Side-chain changes in a nanobody against a Terriglobales glyoxalase superfamily protein

The surface covered by the nanobody consisted of several strands and their adjoining loops, with exposed aromatic side chains set among polar ones. It belonged to a Terriglobales protein of the glyoxalase/bleomycin resistance protein/dioxygenase superfamily. All structures and binding outcomes described here were predicted by a model, not measured.

Target sequence: MRLDPAPPIAKTLFEGVNPILRIDSLTISLDYYVRTLGFKIQWEAPFFVCVSRDRCHLFLSEGDQGHRGTWIWAGVTDVDALFAEYTAAGARIRHPPTNYPWGREMQVADPDGNILRLGCETKGSEATGEWLDMEGHRWDFIKGRWHREV

Starting nanobody: QVQLVESGGGSVQAGGSLRLSCAASGSISDLLLMAWFRQAPGKGREGVAVIVLGEPVRDAVKGRFTISQDNAKNTLYLQMNSLKPEDTAMYYCAALDKRRAFSDAPVSPEQYYWGQGTQVTVSS

In silico complex, binder last:
């Protein structure tokens, strides 16, 4: 006797992603994200806020959700223009715009040690530059290989 | 549409406890968050506690209040312990749906779903 056929596998779409960043103070973080990094408040709830800039949405959690020191990569159209904006606004630049084989990016810190890696297409006229890893170690690209500084 | 109905308010002596309830009905499967707010006479409305995507974040009163929910009954709770006279306020349940939360337009407080509130009075 044949068993009934399995039901069709339902198909679904990923509709986006919203990183949850753990922070100590919404007052401090909202001032930084809004005034310095150019985000807007998308919505607010007690101790939990969504900030957005263009298509990028971030959750800021003043509480038990999220983990400190989260790294986020976000694509931007022009990281050098953004670097000029952020420098003028006093953003916490962890590492300046640098070419890599995978793209051109800078690292921007928030008050709680979360890192925004903001990247665009590699600038073909510039060589691969220094990499600053999550532990603070610096790496140089020499003769096609990465070499960690002592 | 979502309807929110608070209950469980009342009068209590300082040091006492109350449990507030918020029964949610309607299109509740799409809610992103549910929260408690309060408003004392002559003051602005302030946030008390929130559950976002099913998880509590924190409370405004240094661990004296615990927010929770019963998914089977679609009910949000606020357990209020060690009550003080300064906790006297109208307590409101609020919710925000995912569609509105993830739209391109910012969300103002008027666009949240709100209950009518339940009064809590704490005497010395």
């Amino acid at each position: 006797m044949r068993l009934d056929p399995a039901p069709p596998i339902a198909k679904t779409l990923f509709e986006g992603v919203n990183p949850i960043l753990r922070i100590d103070s919404l007052t401090i973080s909202l001032d930084y994200y809004v005034r310095t990094l150019g985000f807007k408040i998308q919505w607010e709830a007690p101790f939990f806020v969504c900030v957005s800039r263009d298509r990028c949405h971030l959750f800021l959690s003043e509480g038990d959700q999220g983990h400190r020191g989260t790294w986020i990569w976000a694509g931007v159209t022009d990281v050098d223009a953004l670097f000029a904006e952020y420098t003028a606004a006093g953003a916490r630049i962890r590492h300046p715009p640098t070419n890599y084989p995978w793209g051109r990016e800078m690292q921007v810190a928030d008050p709680d040690g979360n890192i925004l890696r903001l990247g665009c297409e590699t600038k073909g006229s510039e060589a691969t530059g220094e990499w600053l890893d999550m532990e603070g170690h610096r790496w140089d690209f020499i003769k096609g290989r990465w070499h960690r500084e002592v | 549409q979502v309807q929110l109905v608070e209950s469980g308010g009342g009068s209590v002596q300082a040091g006492g406890s109350l449990r507030l309830s918020c029964a949610a009905s309607g299109s509740i499967s799409d809610l992103l968050l549910m929260a408690w707010f309060r408003q004392a006479p002559g003051k602005g409305r302030e946030g008390v506690a929130v559950i976002v995507l099913g998880e509590p974040v924190r409370d405004a009163v240094k661990g004296r209040f615990t927010i929770s929910q019963d998914n089977a009954k679609n009910t949000l709770y606020l357990q209020m312990n060690s009550l003080k006279p300064e906790d006297t306020a109208m307590y409101y349940c609020a919710a925000l749906d995912k569609r509105r939360a993830f739209s391109d337009a910012p969300v103002s407080p008027e666009q949240y779903y709100w209950g009518q509130g339940t009064q809590v009075t704490v005497s010395s």

Residues were numbered sequentially along each chain, without an antibody scheme. Each candidate was made from, and compared with, the best design so far, called the parent.

The first candidate carried p.Val52Asn in CDR2, where valine lay against target Phe48 and hydrogen-bonded through its backbone to target Gln65. According to the model, the change probably lowered affinity greatly. No reliable binding arrangement emerged, but a polar amide plausibly made a poor neighbor for the phenyl ring.

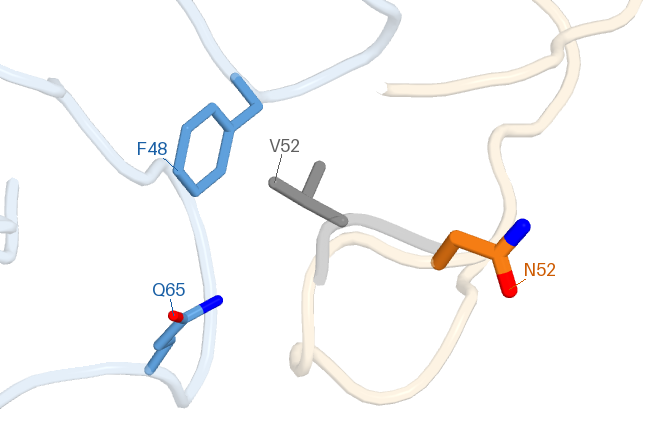
The p.Val52Asn change beside target Phe48 and Gln65, with the old side chain gray, the new one orange and target residues blue. In every panel, a dashed line is a polar contact in that particular model; the description keeps to bonds found in a majority of the models.

In CDR3, p.Ser103Pro was paired with p.Asp104Tyr. The serine's backbone had bonded to target Gln42, while the aspartate had grazed target Lys40 and Gln42. Predicted binding trailed far behind the parent's, and the complex was uncertain. Proline may have distorted the loop, although the changes were not tested separately.

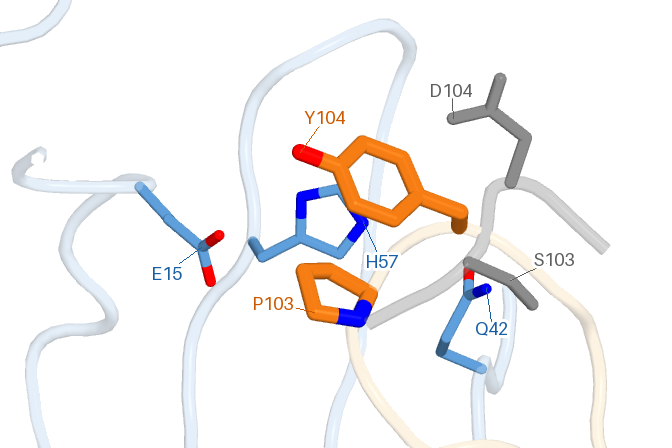
The p.Ser103Pro and p.Asp104Tyr changes with target Glu15, Gln42 and His57.

The change p.Leu53Gln replaced a CDR2 leucine that only brushed target Phe59. Versus the parent, this candidate was predicted to be the weaker binder. It could not be placed with confidence, and so faint an original contact explained little.

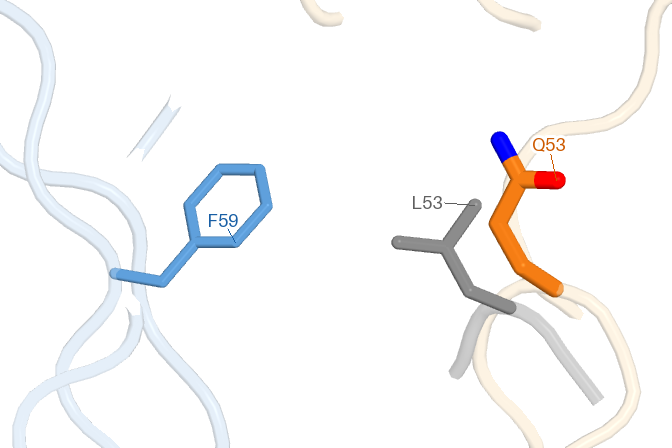
The p.Leu53Gln change beside target Phe59.

In CDR1, p.Leu32Val and p.Leu33Phe came together. Both leucines had rested on target Trp43, and Leu33 also on target Ala45. The prediction was enhanced binding, and this candidate became the parent. The new residues kept those contacts, although binder Val107 lost touch with Trp43. The broad phenyl ring may have covered this patch more fully.

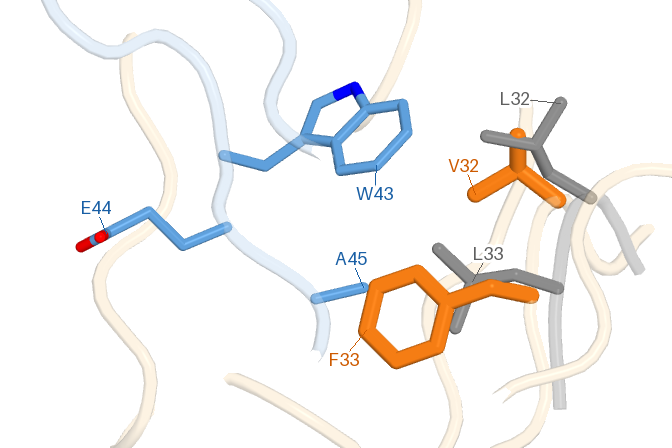
The p.Leu32Val and p.Leu33Phe changes with target Trp43, Glu44 and Ala45.

Next, p.Leu53Ser shortened the side chain bordering target Phe59. Modelled binding went down. Serine found no lasting partner, and binder Pro106 left target Lys40, while binder Lys98 gained a salt bridge to target Glu15. Together with the glutamine result, this suggested a preference for a nonpolar residue at position 53.

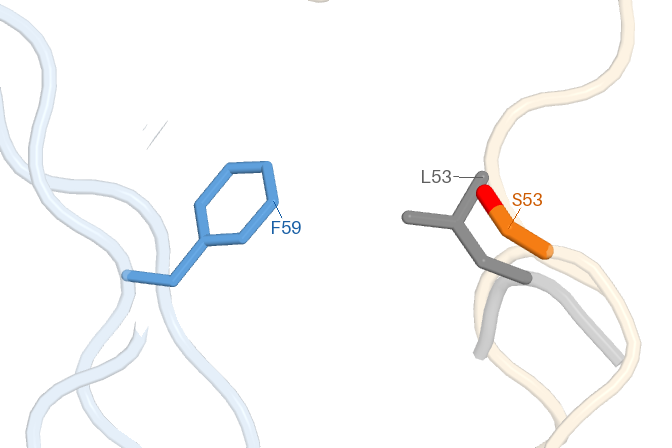
The p.Leu53Ser change beside target Phe59.

The reversion p.Phe33Leu removed the ring lying on target Trp43 and Ala45 while keeping binder Val32. The model indicated that affinity probably fell sharply. Leucine reached Trp43 but not Ala45, and Val32 lost its contact with the tryptophan. This isolated Phe33 as important, at least alongside Val32.

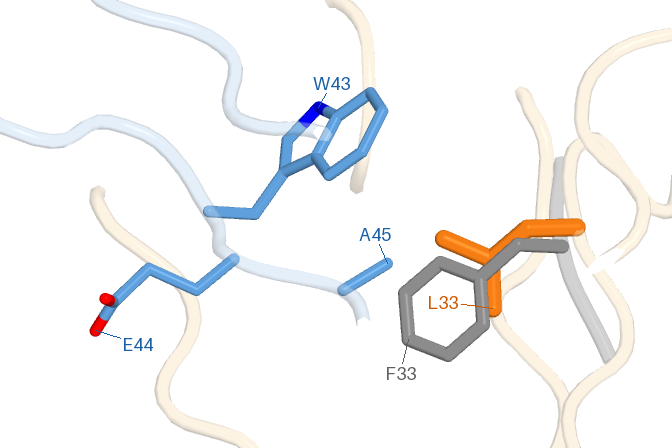
The p.Phe33Leu change with target Trp43, Glu44 and Ala45.

With p.Phe33Met, the same ring gave way to a flexible, sulfur-containing chain. Computed binding fell short of the parent's. Methionine touched both target Trp43 and Ala45, and binder Lys98 paired with target Glu15, but binder Val32 again left Trp43. Reach apparently supplied only part of what a rigid aromatic face offered.

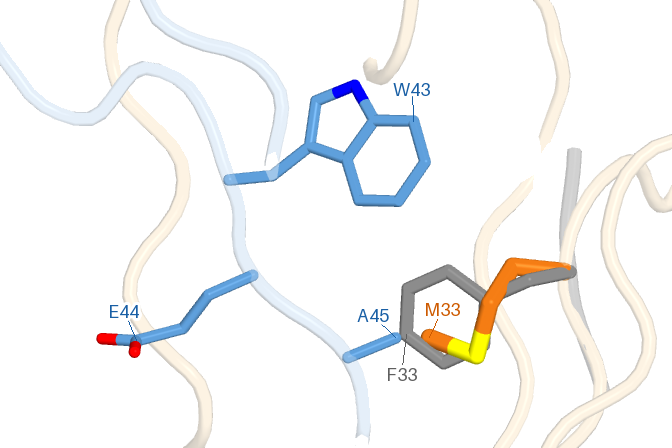
The p.Phe33Met change with target Trp43, Glu44 and Ala45.

The change p.Ala101Tyr enlarged a CDR3 alanine that sat against target Trp43 and bonded to it through the backbone. Relative to the parent, the candidate was expected to bind far more weakly. Tyrosine still touched Trp43, but the hydrogen bond disappeared, and binder Phe102 lost target Asn18 and Phe59. The added bulk probably displaced the loop.

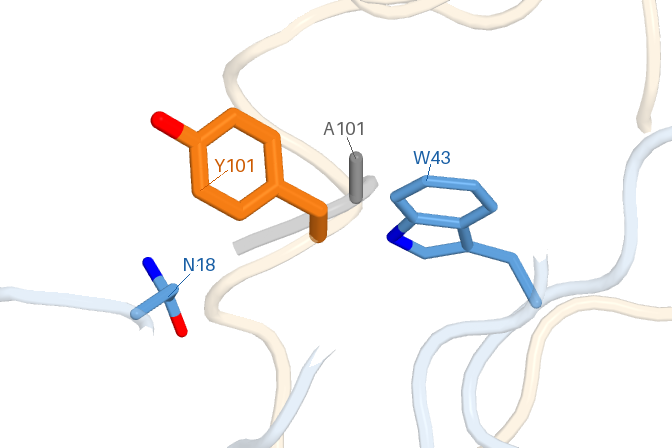
The p.Ala101Tyr change with target Asn18 and Trp43.

Another candidate combined p.Phe33Leu, over target Trp43 and Ala45, with p.Glu55Arg, at a CDR2 residue whose backbone bonded to target Gln65. The prediction was greatly reduced binding, with no dependable structure. Since Leu33 alone had been very costly, the effect of the charge reversal remained unknown.

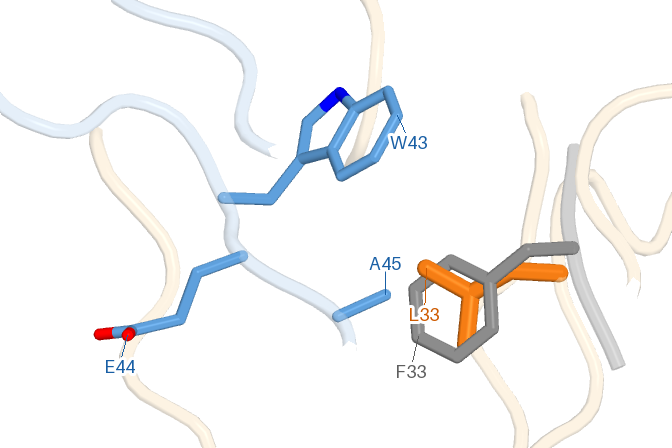
The p.Phe33Leu change with target Trp43, Glu44 and Ala45.

Through p.Ala101Phe, the alanine nestled against target Trp43 became an aromatic residue without a hydroxyl. Predicted binding dropped steeply. The ring touched target Asn18, Trp43 and Phe59, but the backbone bond was lost, as were binder Phe102's contacts with Asn18 and Phe59. New contacts from binder Arg58 and Ala60 to target Glu62 and Phe47, respectively, did not compensate. Size seemed the problem common to both replacements.

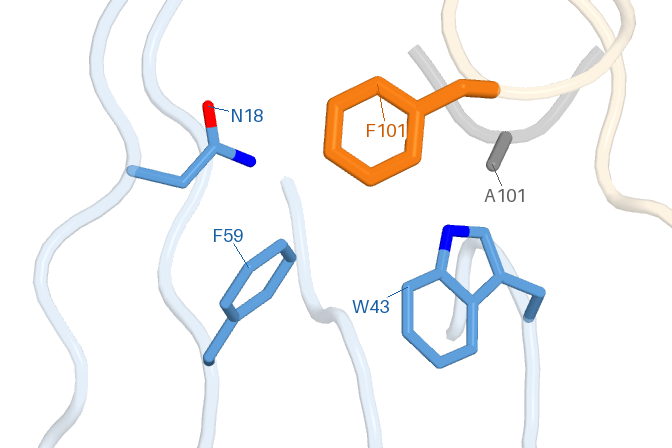
The p.Ala101Phe change with target Asn18, Trp43 and Phe59.

The pair p.Val32Ser and p.Tyr112Asp altered a valine touching target Trp43 and a CDR3 tyrosine bonded to the backbone of target Glu44. By the model's estimate, affinity was probably much lower. No trustworthy complex resulted. Lost nonpolar contact, a negative charge near Glu44, or both could have been responsible.

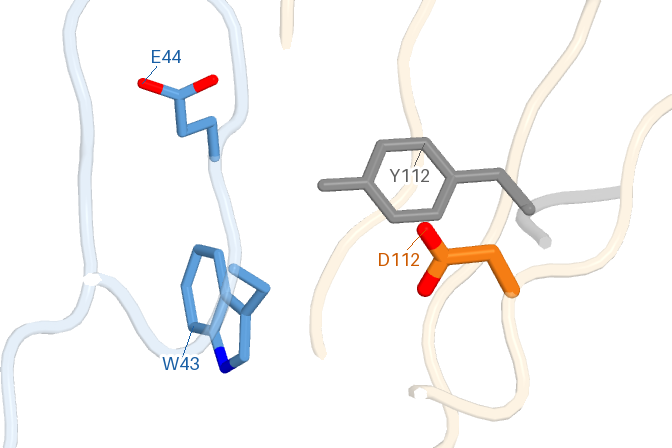
The p.Tyr112Asp change with target Trp43 and Glu44.

The single change p.Val32Pro also replaced the valine on target Trp43. Computed binding lagged far behind the parent's. Proline made no persistent target contact, although binder Leu53, Ala60 and Lys98 gained contacts with target Phe59, Phe47 and Glu15, respectively. Its constrained backbone may have reshaped CDR1 beside the tryptophan.

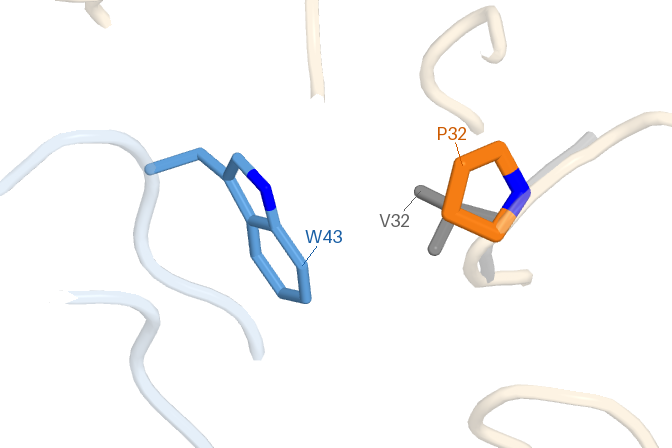
The p.Val32Pro change beside target Trp43.

With p.Val52Gln, a long amide replaced the valine that met target Phe48 and bonded to target Gln65. Against the parent, this was predicted to be a much weaker binder. As with asparagine, its placement was unresolved, supporting the inference that this site needed a compact hydrophobic side chain.

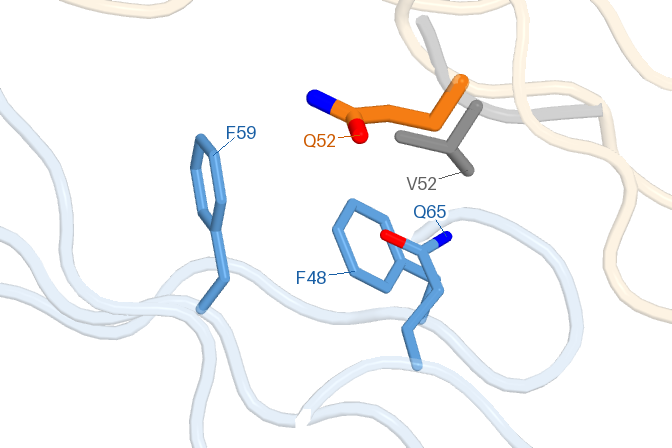
The p.Val52Gln change with target Phe48, Phe59 and Gln65.

The next candidate joined p.Phe33Tyr, over target Trp43 and Ala45, to p.Val57Ile in CDR2. The valine had contacted target Phe47 and Phe48 and shared a backbone-to-backbone hydrogen bond with target Asp64. The prediction was severely reduced binding. Tyr33 kept the ring's contacts and added packing and a hydrogen bond at target Glu44, while binder Arg58 bonded to the backbone of target Glu62. Ile57 retained the phenylalanines and reached target Gln65 but lost the Asp64 bond, and binder Val52 and Glu55 lost their bonds to Gln65. Isoleucine may have pried this loop away, though neither change was isolated.

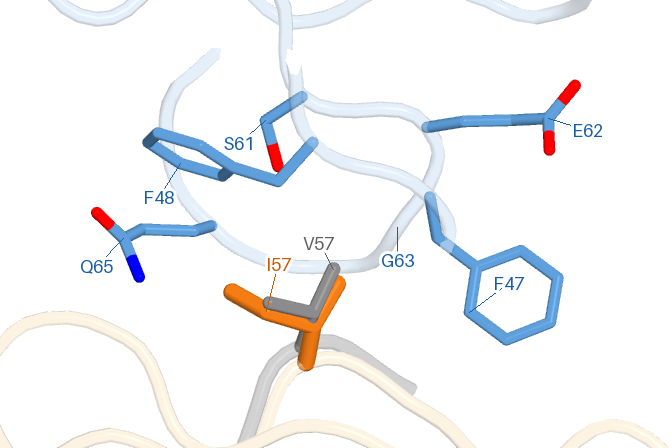
The p.Val57Ile change with target Phe47, Phe48, Ser61, Glu62, Gly63 and Gln65.

The change p.Glu55Phe put a ring in place of the glutamate whose backbone bonded to target Gln65. Modelled binding went up, and the change was carried forward. The bond persisted and nothing new appeared, so contacts did not explain the gain. Removing a negative charge near the target's acidic Glu62 and Asp64 was one possibility.

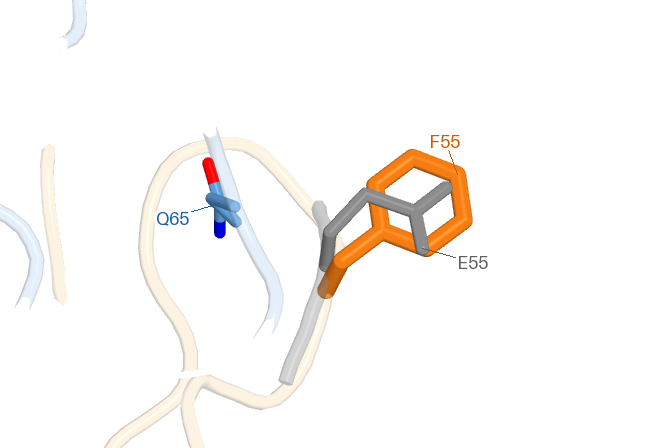
The p.Glu55Phe change beside target Gln65.

In CDR3, p.Pro106Val replaced the proline resting on target Lys40. The model suggested that this probably raised affinity, and the candidate became the parent. Valine stayed on Lys40, while binder Val57 gained contact with target Gly63. A freer backbone may have settled more easily along the target strand.

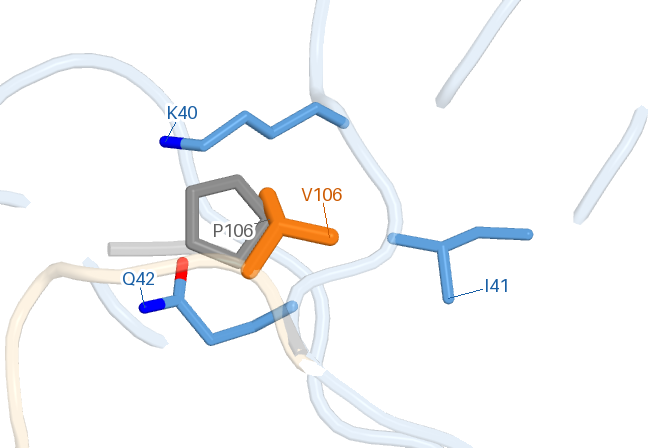
The p.Pro106Val change with target Lys40, Ile41 and Gln42.

The change p.Tyr112Phe removed the hydroxyl bonded to the backbone of target Glu44. Predicted binding resembled that of the parent, which was retained. Phenylalanine only skimmed Glu44, implying that the hydrogen bond had contributed little overall.

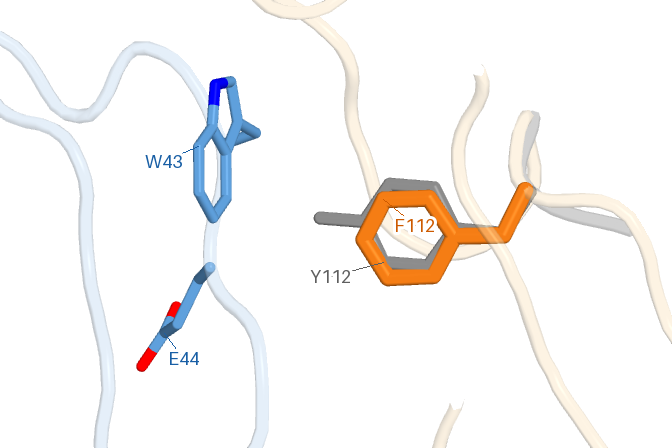
The p.Tyr112Phe change with target Trp43 and Glu44.

The best design thus carried p.Leu32Val, p.Leu33Phe, p.Glu55Phe and p.Pro106Val. It was predicted to bind far better than the starting nanobody, with moderate confidence in the modelled interface.

Final nanobody: QVQLVESGGGSVQAGGSLRLSCAASGSISDLVFMAWFRQAPGKGREGVAVIVLGFPVRDAVKGRFTISQDNAKNTLYLQMNSLKPEDTAMYYCAALDKRRAFSDAVVSPEQYYWGQGTQVTVSS

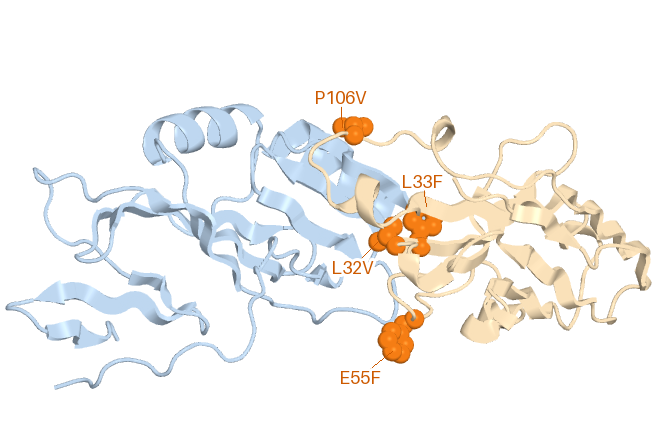
The final complex, with the target pale blue, the binder pale orange and side chains that differ from the start as orange spheres.

The predictions favored a binder that surrounded target Trp43 with well-fitted nonpolar residues: phenylalanine at 33, valine beside it at 32, and a small alanine at 101 that let binder Phe102 reach target Phe59. Around target Phe47 and Phe48, they favored keeping valines at 52 and 57, with leucine nearby at 53 and the backbone bonds to target Asp64 and Gln65 intact. Phenylalanine was preferred to glutamate at 55, and valine to proline at 106, within the CDR3 stretch whose backbone bonded to target Gln42. Either tyrosine or phenylalanine served at 112.

The predictions disfavored polar residues at binder positions 52 and 53, large rings at 101, proline at 32, and leucine or methionine at 33. They also argued against gaining new contacts at the expense of existing backbone hydrogen bonds.